User: The target is bovine NFATC1, nuclear factor of activated T-cells, cytoplasmic 1: PSLPALDWQLPSHSGPYELRIEVQPKSHHRAHYETEGSRGAVKASAGGHPSVQLHGYVESEPLTLQLFIGTADDRLLRPHAFYQVHRITGKTVSTASHEAVVCSTKVLEIPLLPENNMRATIDCAGILKLRNSDIELRKGETDIGRKNTRVRLVFRVHIPQPNGRTLSLQVASNPIECSQRSA
The starting antibody Fv is: VH: QVQLQESGPGLVKPSETLSLTCTVSGGSISSYYVHWVRQAPGKGLEWLGVIYWSGDTDYNTPFTSRLTISVDTSKNQFSLKLSSVTAADTAVYYCARGGYRSDWSGYFDYWGQGTLVTVSS VL: EIVLTQSPDFQSVTPKEKVTITCRASQSIGSNIHWYQQKPDQSPKLLIKYASRSFSGIPSRFSGSGSGTDFTLTINSLEAEDAATYYCHQSYSLPYTFGQGTKLEIK

Modelled complex:
């Protein structure tokens, strides 16, 4: 069975389950190009990092939280054409993660563990600005990358059901301004 | 039944690179994490790092500049390289199987037998 | 990083007695603790995962309990073959860490 495409609109709540962002990211995070040093992980306003929790899940099996960078200003939520998530490692990161690619979009995979009450701290996610030469523009897009600098963190979880089907939930963060300079 | 076996030189000179291989038999490694753990003579266990099925790695802080963990799925093998070794790196080195992609298990259910590496002139 | 402190470091015990080994974490880790047994010249062997869940094939005399910061491994009628060093291990956050070990001897 295939999982929903990243541009499908998915609910944050279905049946007993709700995927929630318990701690929102700051409204600003300066992204970096590949040729620059990392700007570190996305942070929360009061210090610390964003956190996400799946409510209503009472099973003992761990799940995987997916994270990708989505649009903030488009009519529909979809993967951002100009920014991608990038994995942060090193001594300031305590959360396990690994990268995957889904249809040209980088996705971080992060554990949601029953032993942690299905809650994850997002200290492993940075934002990478793609070079204009590396961007495949969608139909109708032109040189809008300089103006399209707002993103959202988009989280997904896929919950196996007893009947063999999969229930998929999605939640998007408050917008994050990623311009090179303070707006 | 899944088995892990460490192999490599038992003696390494100071400042050189320690290089070990962990060979998995009795099953595929394509969806499992593998951890490396070491134990200095008479001492406790020290986690070195992990490699995920994606090829991504995480290393314990003291080793981030010296340690490389890699995987060769065609050979069912994991590798560890630790550069610039000193006598403090003398230890028994273990590879250990963790969870798999959807499991995220934090415990190590299968361990290799361990291989002693001595760092000496 | 999370420090795990085991107690005691060493214990000499009589067969058939109840033995308790503790592991204290430097911060709350939920139930993300695992227990291993290591006999001389052998690899560690998983006993208990996630604080209280027995691994497959482990004798029922081994049990684990605790959550948060304080964890216990209990051997409810020690057998001579249980002479070994016992380690707790946390998987709550990177880097993973082990306790310093508790050595049990039969006397």
């Amino acid at each position: 069975p295939s999982l929903p495409a990243l541009d499908w609109q998915l609910p944050s709540h279905s049946g007993p389950y709700e995927l929630r962002i318990e701690v929102q990211p700051k409204s600003h995070h300066r992204a970096h190009y590949e040729t620059e040093g990392s700007r570190g992980a996305v942070k929360a306003s009061a210090g610390g990092h964003p956190s996400v929790q799946l409510h209503g899940y009472v099973e003992s099996e761990p799940l995987t939280l997916q994270l990708f960078i989505g649009t903030a200003d488009d009519r529909l939520l979809r993967p951002h054409a100009f920014y991608q998530v990038h994995r942060i490692t090193g001594k300031t990161v305590s959360t396990a993660s690994h990268e995957a690619v889904v249809c040209s979009t980088k996705v971080l995979e992060i554990p949601l563990l029953p032993e942690n009450n299905m809650r994850a701290t997002i200290d492993c996610a940075g934002i990478l600005k793609l070079r204009n030469s590396d961007i495949e523009l969608r139909k109708g897009e032109t040189d809008i990358g300089r103006k399209n600098t707002r993103v959202r963190l988009v989280f997904r979880v896929h919950i196996p059901q007893p009947n063999g089907r999969t229930l998929s939930l999605q939640v998007a963060s408050n917008p994050i301004e990623c311009s090179q300079r303070s707006a | 039944q899944v088995q892990l076996q460490e192999s490599g030189p038992g003696l390494v000179k100071p400042s050189e690179t320690l290089s070990l291989t962990c060979t998995v038999s009795g099953g595929s490694i394509s969806s499992y994490y593998v951890h490396w753990v070491r134990q200095a003579p008479g001492k406790g266990l020290e986690w070195l790092g992990v490699i995920y099925w994606s090829g991504d790695t995480d290393y314990n802080t003291p080793f981030t500049s010296r340690l490389t963990i890699s995987v060769d799925t065609s050979k069912n093998q994991f590798s560890l390289k630790l550069s610039s070794v000193t006598a403090a790196d003398t230890a028994v080195y273990y590879c250990a199987r963790g969870g798999y992609r959807s499991d995220w298990s934090g415990y190590f259910d299968y361990w290799g037998q361990g291989t002693l590496v001595t760092v000496s002139s | 990083e999370i420090v795990l402190t085991q107690s005691p470091d060493f214990q000499s015990v009589t067969p058939k007695e109840k033995v308790t080994i503790t592991c204290r974490a430097s911060q709350s880790i939920g139930s993300n603790i695992h227990w291993y047994q290591q006999k001389p010249d052998q690899s560690p062997k998983l006993l208990i995962k996630y604080a209280s869940r027995s691994f497959s094939g482990i004798p029922s005399r081994f049990s684990g309990s605790g959550s948060g910061t304080d964890f216990t491994l209990t051997i409810n009628s020690l057998e001579a073959e249980d002479a070994a060093t016992y380690y707790c291990h946390q998987s709550y956050s990177l880097p993973y860490t082990f306790g310093q070990g508790t050595k049990l001897e039969i006397k």
Where do they meet?

Advisor: Every structure and binding outcome here is a computer prediction, with nothing measured. Antibody residues are marked heavy or light and numbered sequentially along each chain.

Heavy Y52, W53, S54 and D56 in CDR-H2 gather around target H98, while heavy D58 forms a salt bridge with target R87. Heavy W104 in CDR-H3 lies against target H98, E109, I110 and P111. Light Y50 and R53 meet target E115, light N32 and Y92 meet target N116, and light L94 pairs its backbone with that of target S94.

User: What does heavy Y52->S + D58->L + R101->N do?

Advisor: Predicted binding is greatly reduced, so the starting design remains the baseline. The mutant gives up a ring against target H98, the salt bridge to target R87 and an arginine grazing target T64 and H98. It cannot be placed reliably, so its new contacts are unknown, and no single mutation can be blamed.

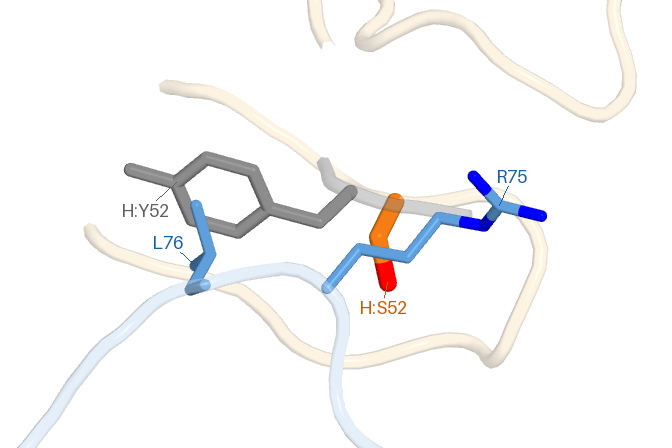
Heavy Y52->S near target R75 and L76, with the old binder overlaid on the new pose, the old side chain gray, the new orange and target residues blue. The close-ups each come from a single predicted structure, whose polar contacts are dashed; the text goes by what most predictions agree on, which may be fewer bonds.

User: And heavy D58->E + heavy D103->F + light N32->S?

Advisor: The calculation strongly disfavors it, again without a dependable placement. Previously, heavy D58 pairs with target R87, heavy D103 skims target P62, and light N32 hydrogen-bonds to target N116. Glutamate keeps the charge but reaches farther. Both mutants replace heavy D58, which suggests that its fit matters, though neither isolates it.

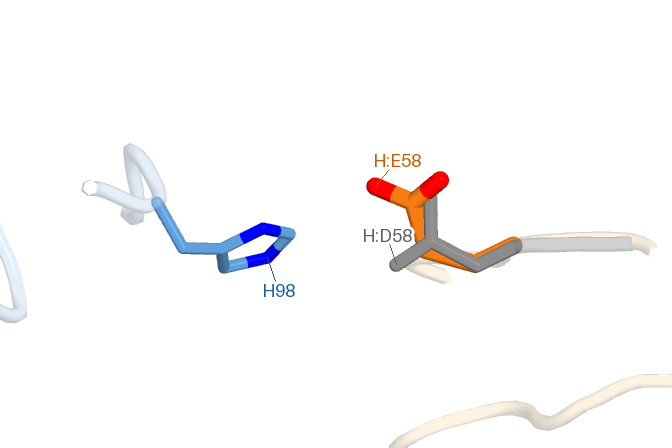
Heavy D58->E near target H98, with the old binder overlaid on the new pose.

User: How about heavy G27->F + heavy I29->L + light R53->K + light Y96->W?

Advisor: The modelled interface improves slightly, making this the baseline. In CDR-L2, lysine preserves arginine's salt bridge to target E115. The other positions make no lasting target contact before or after, so the contacts leave the gain unexplained.

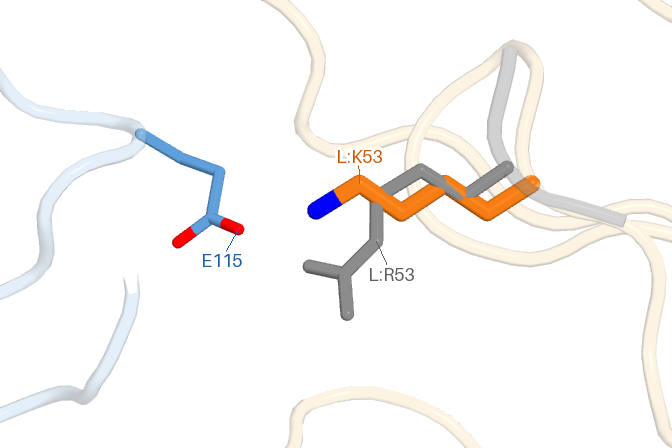
Light R53->K beside target E115.

User: What comes of heavy F27->G + L29->I + W53->Y + S102->Y + S105->R?

Advisor: It is predicted to be advantageous and is carried forward, including the reversions in CDR-H1. Heavy Y53 still rests against target H98, but its hydroxyl bonds to target E109, whereas tryptophan bonds to the histidine. Heavy Y102 also brushes that glutamate, and heavy R101 gains a salt bridge to it. Better pairing with this acid may explain the gain. Heavy R105 has no stable target contact here.

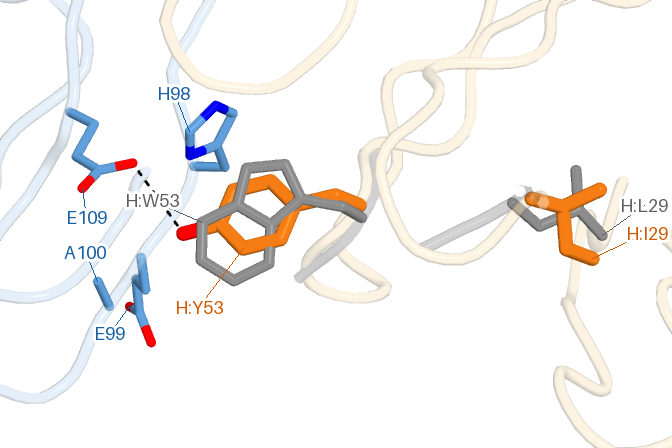
Heavy W53->Y + L29->I, with target H98, E99, A100 and E109.

User: What about heavy T61->Y + light S91->Y?

Advisor: Predicted binding is essentially unchanged, and the baseline stays. Heavy Y61, in the framework, keeps the contact with target K91 and adds a hydrogen bond to its backbone. Light Y91 in CDR-L3 newly reaches target L113 and hydrogen-bonds to target E115. Losses elsewhere, including the heavy R101 salt bridge and light Y50's contact with target E115, may offset these additions.

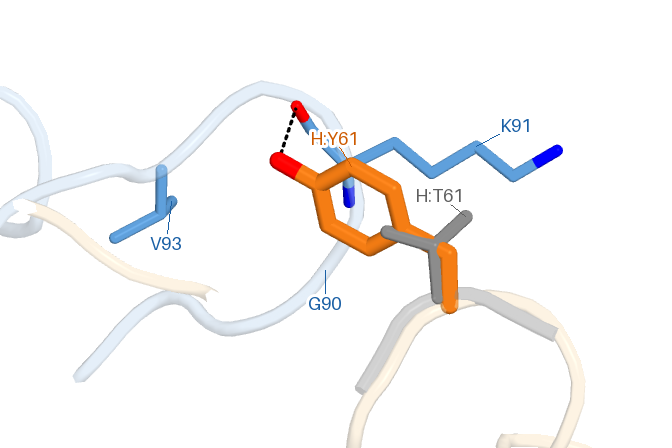
Heavy T61->Y beside target G90, K91 and V93.

User: And heavy T61->D + Y102->T?

Advisor: The calculation slightly disfavors this pair, so it is dropped. Aspartate still touches target K91, but the shorter heavy T102 no longer reaches target E109. The heavy R101 salt bridge and heavy Y33's contact with target H98 also disappear, perhaps outweighing new CDR-H2 contacts with target A96 and H98.

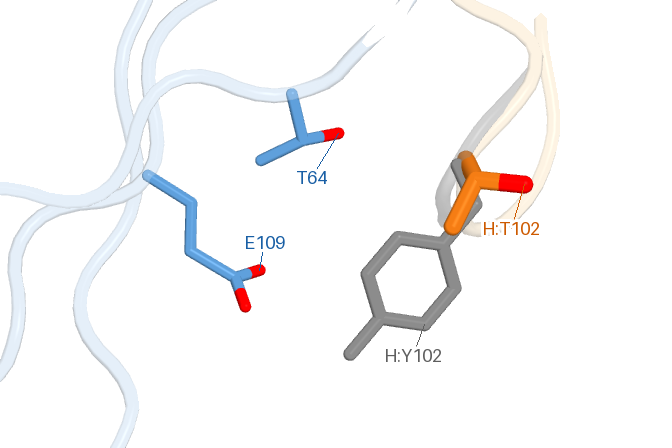
Heavy Y102->T near target T64 and E109.

User: How does heavy Y102->S + heavy G106->A + light S91->Y fare?

Advisor: It is predicted to be tolerated, without displacing the baseline. Light Y91 again engages target L113 and E115, and heavy W104 spreads onto target A96 and S97. Meanwhile, light Y50 and K53 let go of target E115, which seems simply to exchange partners.

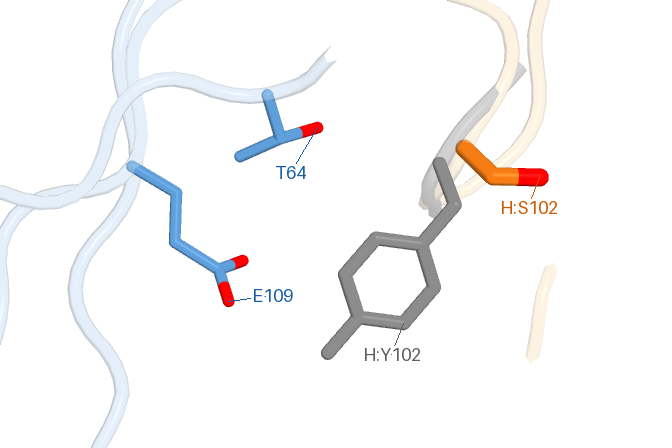
Heavy Y102->S near target T64 and E109.

User: What happens with light K53->Q + S93->T?

Advisor: The modelled interface deteriorates sharply, and neither mutation is kept. Neutral glutamine loses the salt bridge to target E115, while threonine touches target S94 as serine does. The previous mutant loses that bridge harmlessly, but it retains the positive charge and has light Y91 as a substitute partner. An uncompensated loss may be the problem, though threonine's branching could also contribute.

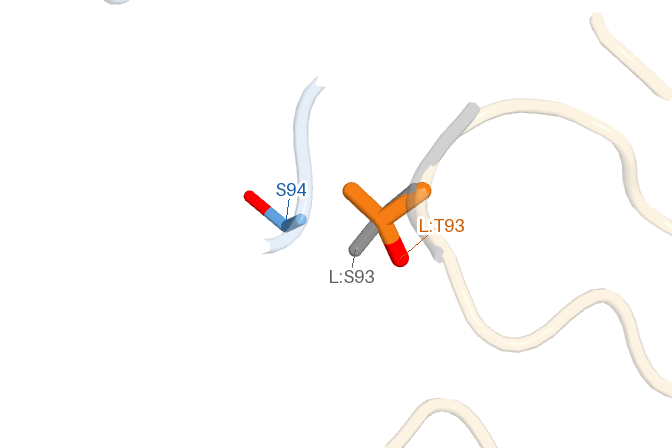
Light S93->T beside target S94.

User: And heavy S54->R alone?

Advisor: Predicted binding stays about level, so serine remains. Where serine only skims target H98 and E99, arginine stretches along target E99 and A100 and bonds to the former's backbone. Across the site, light N32 and Y92 lose target N116, plausibly cancelling the local gain.

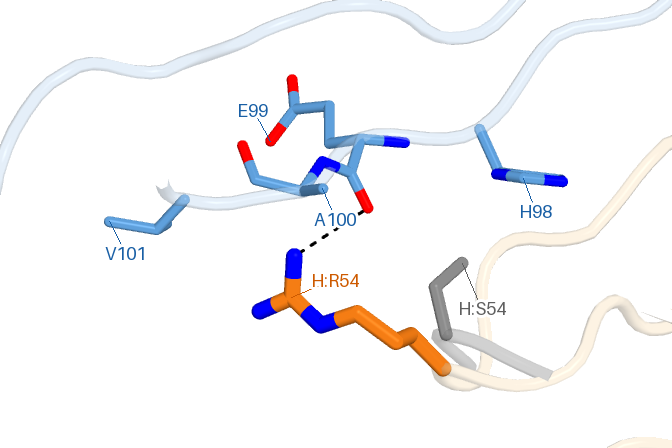
Heavy S54->R with target H98, E99, A100 and V101.

User: What of heavy Y102->S + heavy G106->A + light G30->Y + light Y50->A + light S91->Y?

Advisor: Predicted binding is improved, and this becomes the baseline. Light Y91 lies against target L113 and hydrogen-bonds to target E115, while light A50 scarcely reaches that acid and light K53 loses its bridge. Heavy W104 adds target A96 and S97.

The heavy mutations with light S91->Y are neutral as a group, so the difference lies in adding light G30->Y + Y50->A. The new CDR-L1 tyrosine lightly touches target E115 and N116, and alanine may leave room for light Y91.

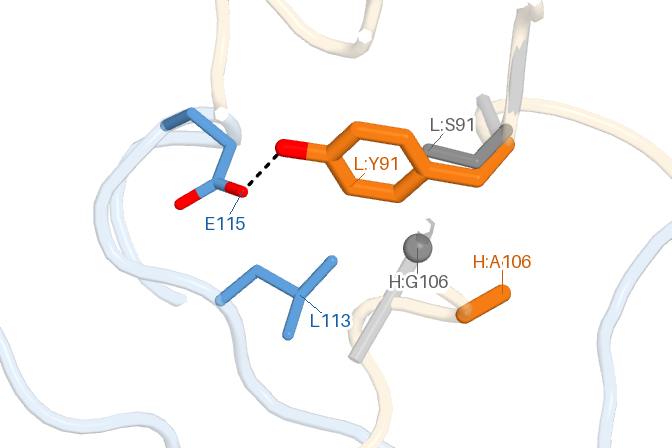
Light S91->Y + heavy G106->A, with target L113 and E115.

User: How about heavy V34->W + light Y30->G?

Advisor: It is probably disfavored by the calculation, and is not adopted. Heavy position 34 has no regular target contact with either side chain. Glycine at light 30 stays just within reach of target E115 but loses the ring's faint contact with target N116, a possible cost.

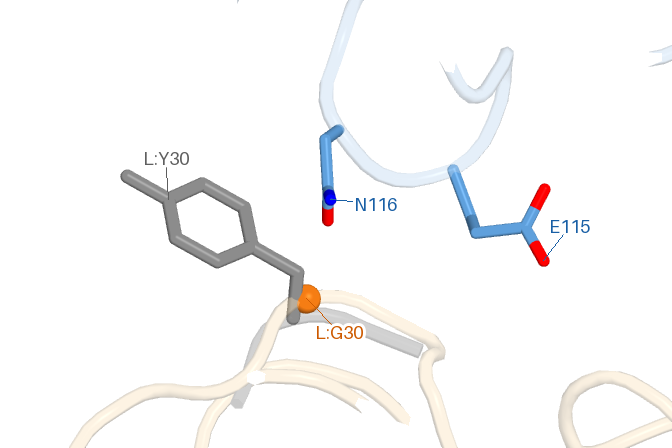
Light Y30->G near target E115 and N116.

User: And heavy V34->W + V50->I + A106->F?

Advisor: The calculation has no real preference, so the baseline holds. Heavy W34 and I50 do not engage the target. Heavy F106 reaches target A96, which alanine does not, but heavy W104 loses target A96 and S97. One ring appears to take over from another.

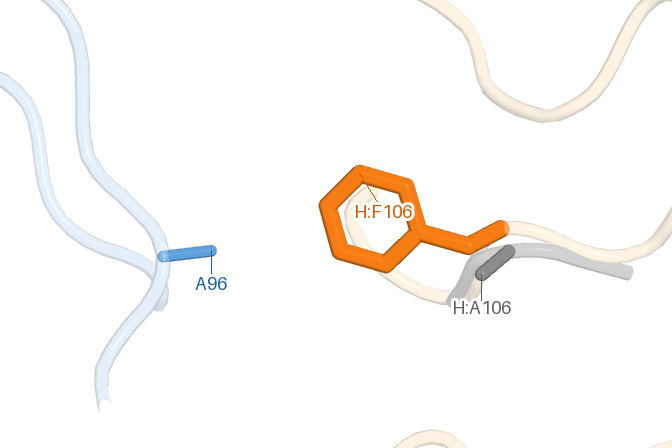
Heavy A106->F beside target A96.

User: What does heavy V34->W + heavy V50->I + light S31->T give?

Advisor: This mutant is predicted to be tolerated, with no gain to carry forward. Light T31 is as marginal to target E115 as serine. Target H98 trades a hydrogen bond with heavy Y33 for one with heavy S54, and light W96 loses target A96. The heavy mutations again look roughly neutral.

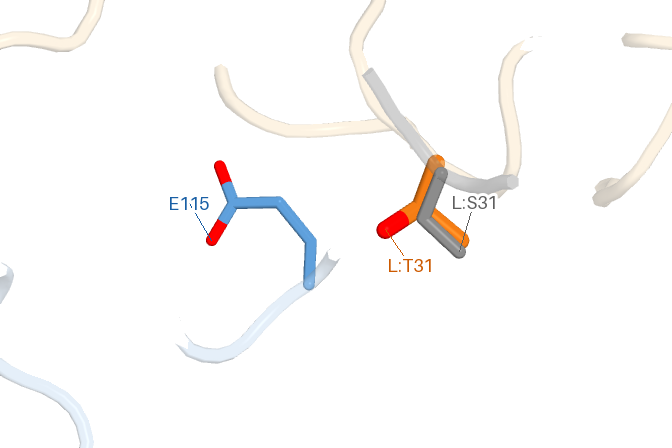
Light S31->T near target E115.

User: And heavy V50->I + light Y30->G?

Advisor: It is predicted to be damaging and is set aside. Heavy I50 stays off the target, and light position 30 again loses target N116, although other contacts appear, such as heavy Y52 with target A96. Since heavy V50->I is tolerated in other combinations, removing the tyrosine is the likelier cause. Its slight contacts hardly account for the effect.

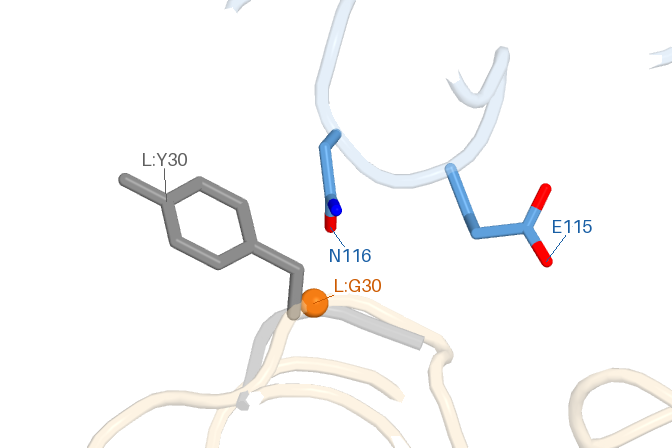
Light Y30->G with target E115 and N116.

User: What about heavy Y33->F + V34->W + V50->I + Y53->F + A106->M?

Advisor: The calculation slightly favors it, and it becomes the baseline. Both phenylalanines stay against target H98, although heavy 33 loses its hydrogen bond to that histidine and heavy 53 its bond to target E109. Heavy S54 now hydrogen-bonds to target H98. The hydroxyls therefore seem dispensable here. Heavy W34, I50 and M106 make no persistent target contact, and the source of the small gain is unclear.

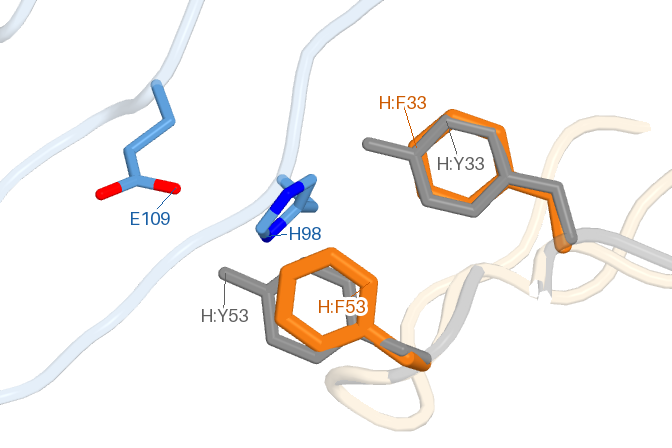
Heavy Y53->F + Y33->F with target H98 and E109.

User: Which design comes out best overall?

Advisor: That last mutant, whose predicted binding is greatly improved over the start: VH: QVQLQESGPGLVKPSETLSLTCTVSGGSISSYFWHWVRQAPGKGLEWLGIIYFSGDTDYNTPFTSRLTISVDTSKNQFSLKLSSVTAADTAVYYCARGGYRSDWRMYFDYWGQGTLVTVSS VL: EIVLTQSPDFQSVTPKEKVTITCRASQSIYSNIHWYQQKPDQSPKLLIKAASKSFSGIPSRFSGSGSGTDFTLTINSLEAEDAATYYCHQYYSLPWTFGQGTKLEIK

It carries heavy Y33->F + V34->W + V50->I + W53->F + S105->R + G106->M and light G30->Y + Y50->A + R53->K + S91->Y + Y96->W.

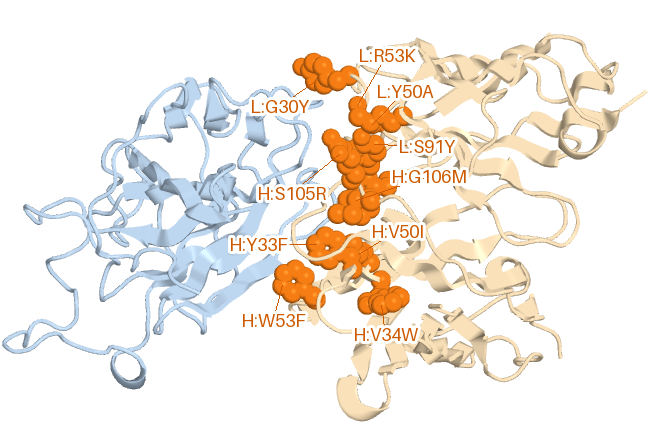
The final complex, with the target pale blue, the binder pale orange and side chains that differ from the start as orange spheres.

User: So what does this target want from a binder?

Advisor: The predictions favor aromatic rings around target H98, at heavy 33, 52 and 53, with heavy S54 as a polar partner. They retain heavy D58 opposite target R87. Heavy W104, never varied, covers a broad patch including target A96, H98 and P111, and hydrogen-bonds to target T64.

Target E115 appears to suit a hydrogen-bond donor and a positive charge, finally supplied by light Y91 and heavy R105. Nearby, tyrosine is favored over glycine at light 30, in a design with a small residue at light 50. Light N32 and Y92 hold target N116, while hydrophobic light L94 and W96 cover target A96.

The largest predicted losses come from combinations that replace heavy D58 or neutralize light 53, so both warrant caution. Larger side chains at heavy 54 or 61 bring no computed benefit in these mutants, where contacts gained in one place come with contacts lost in another.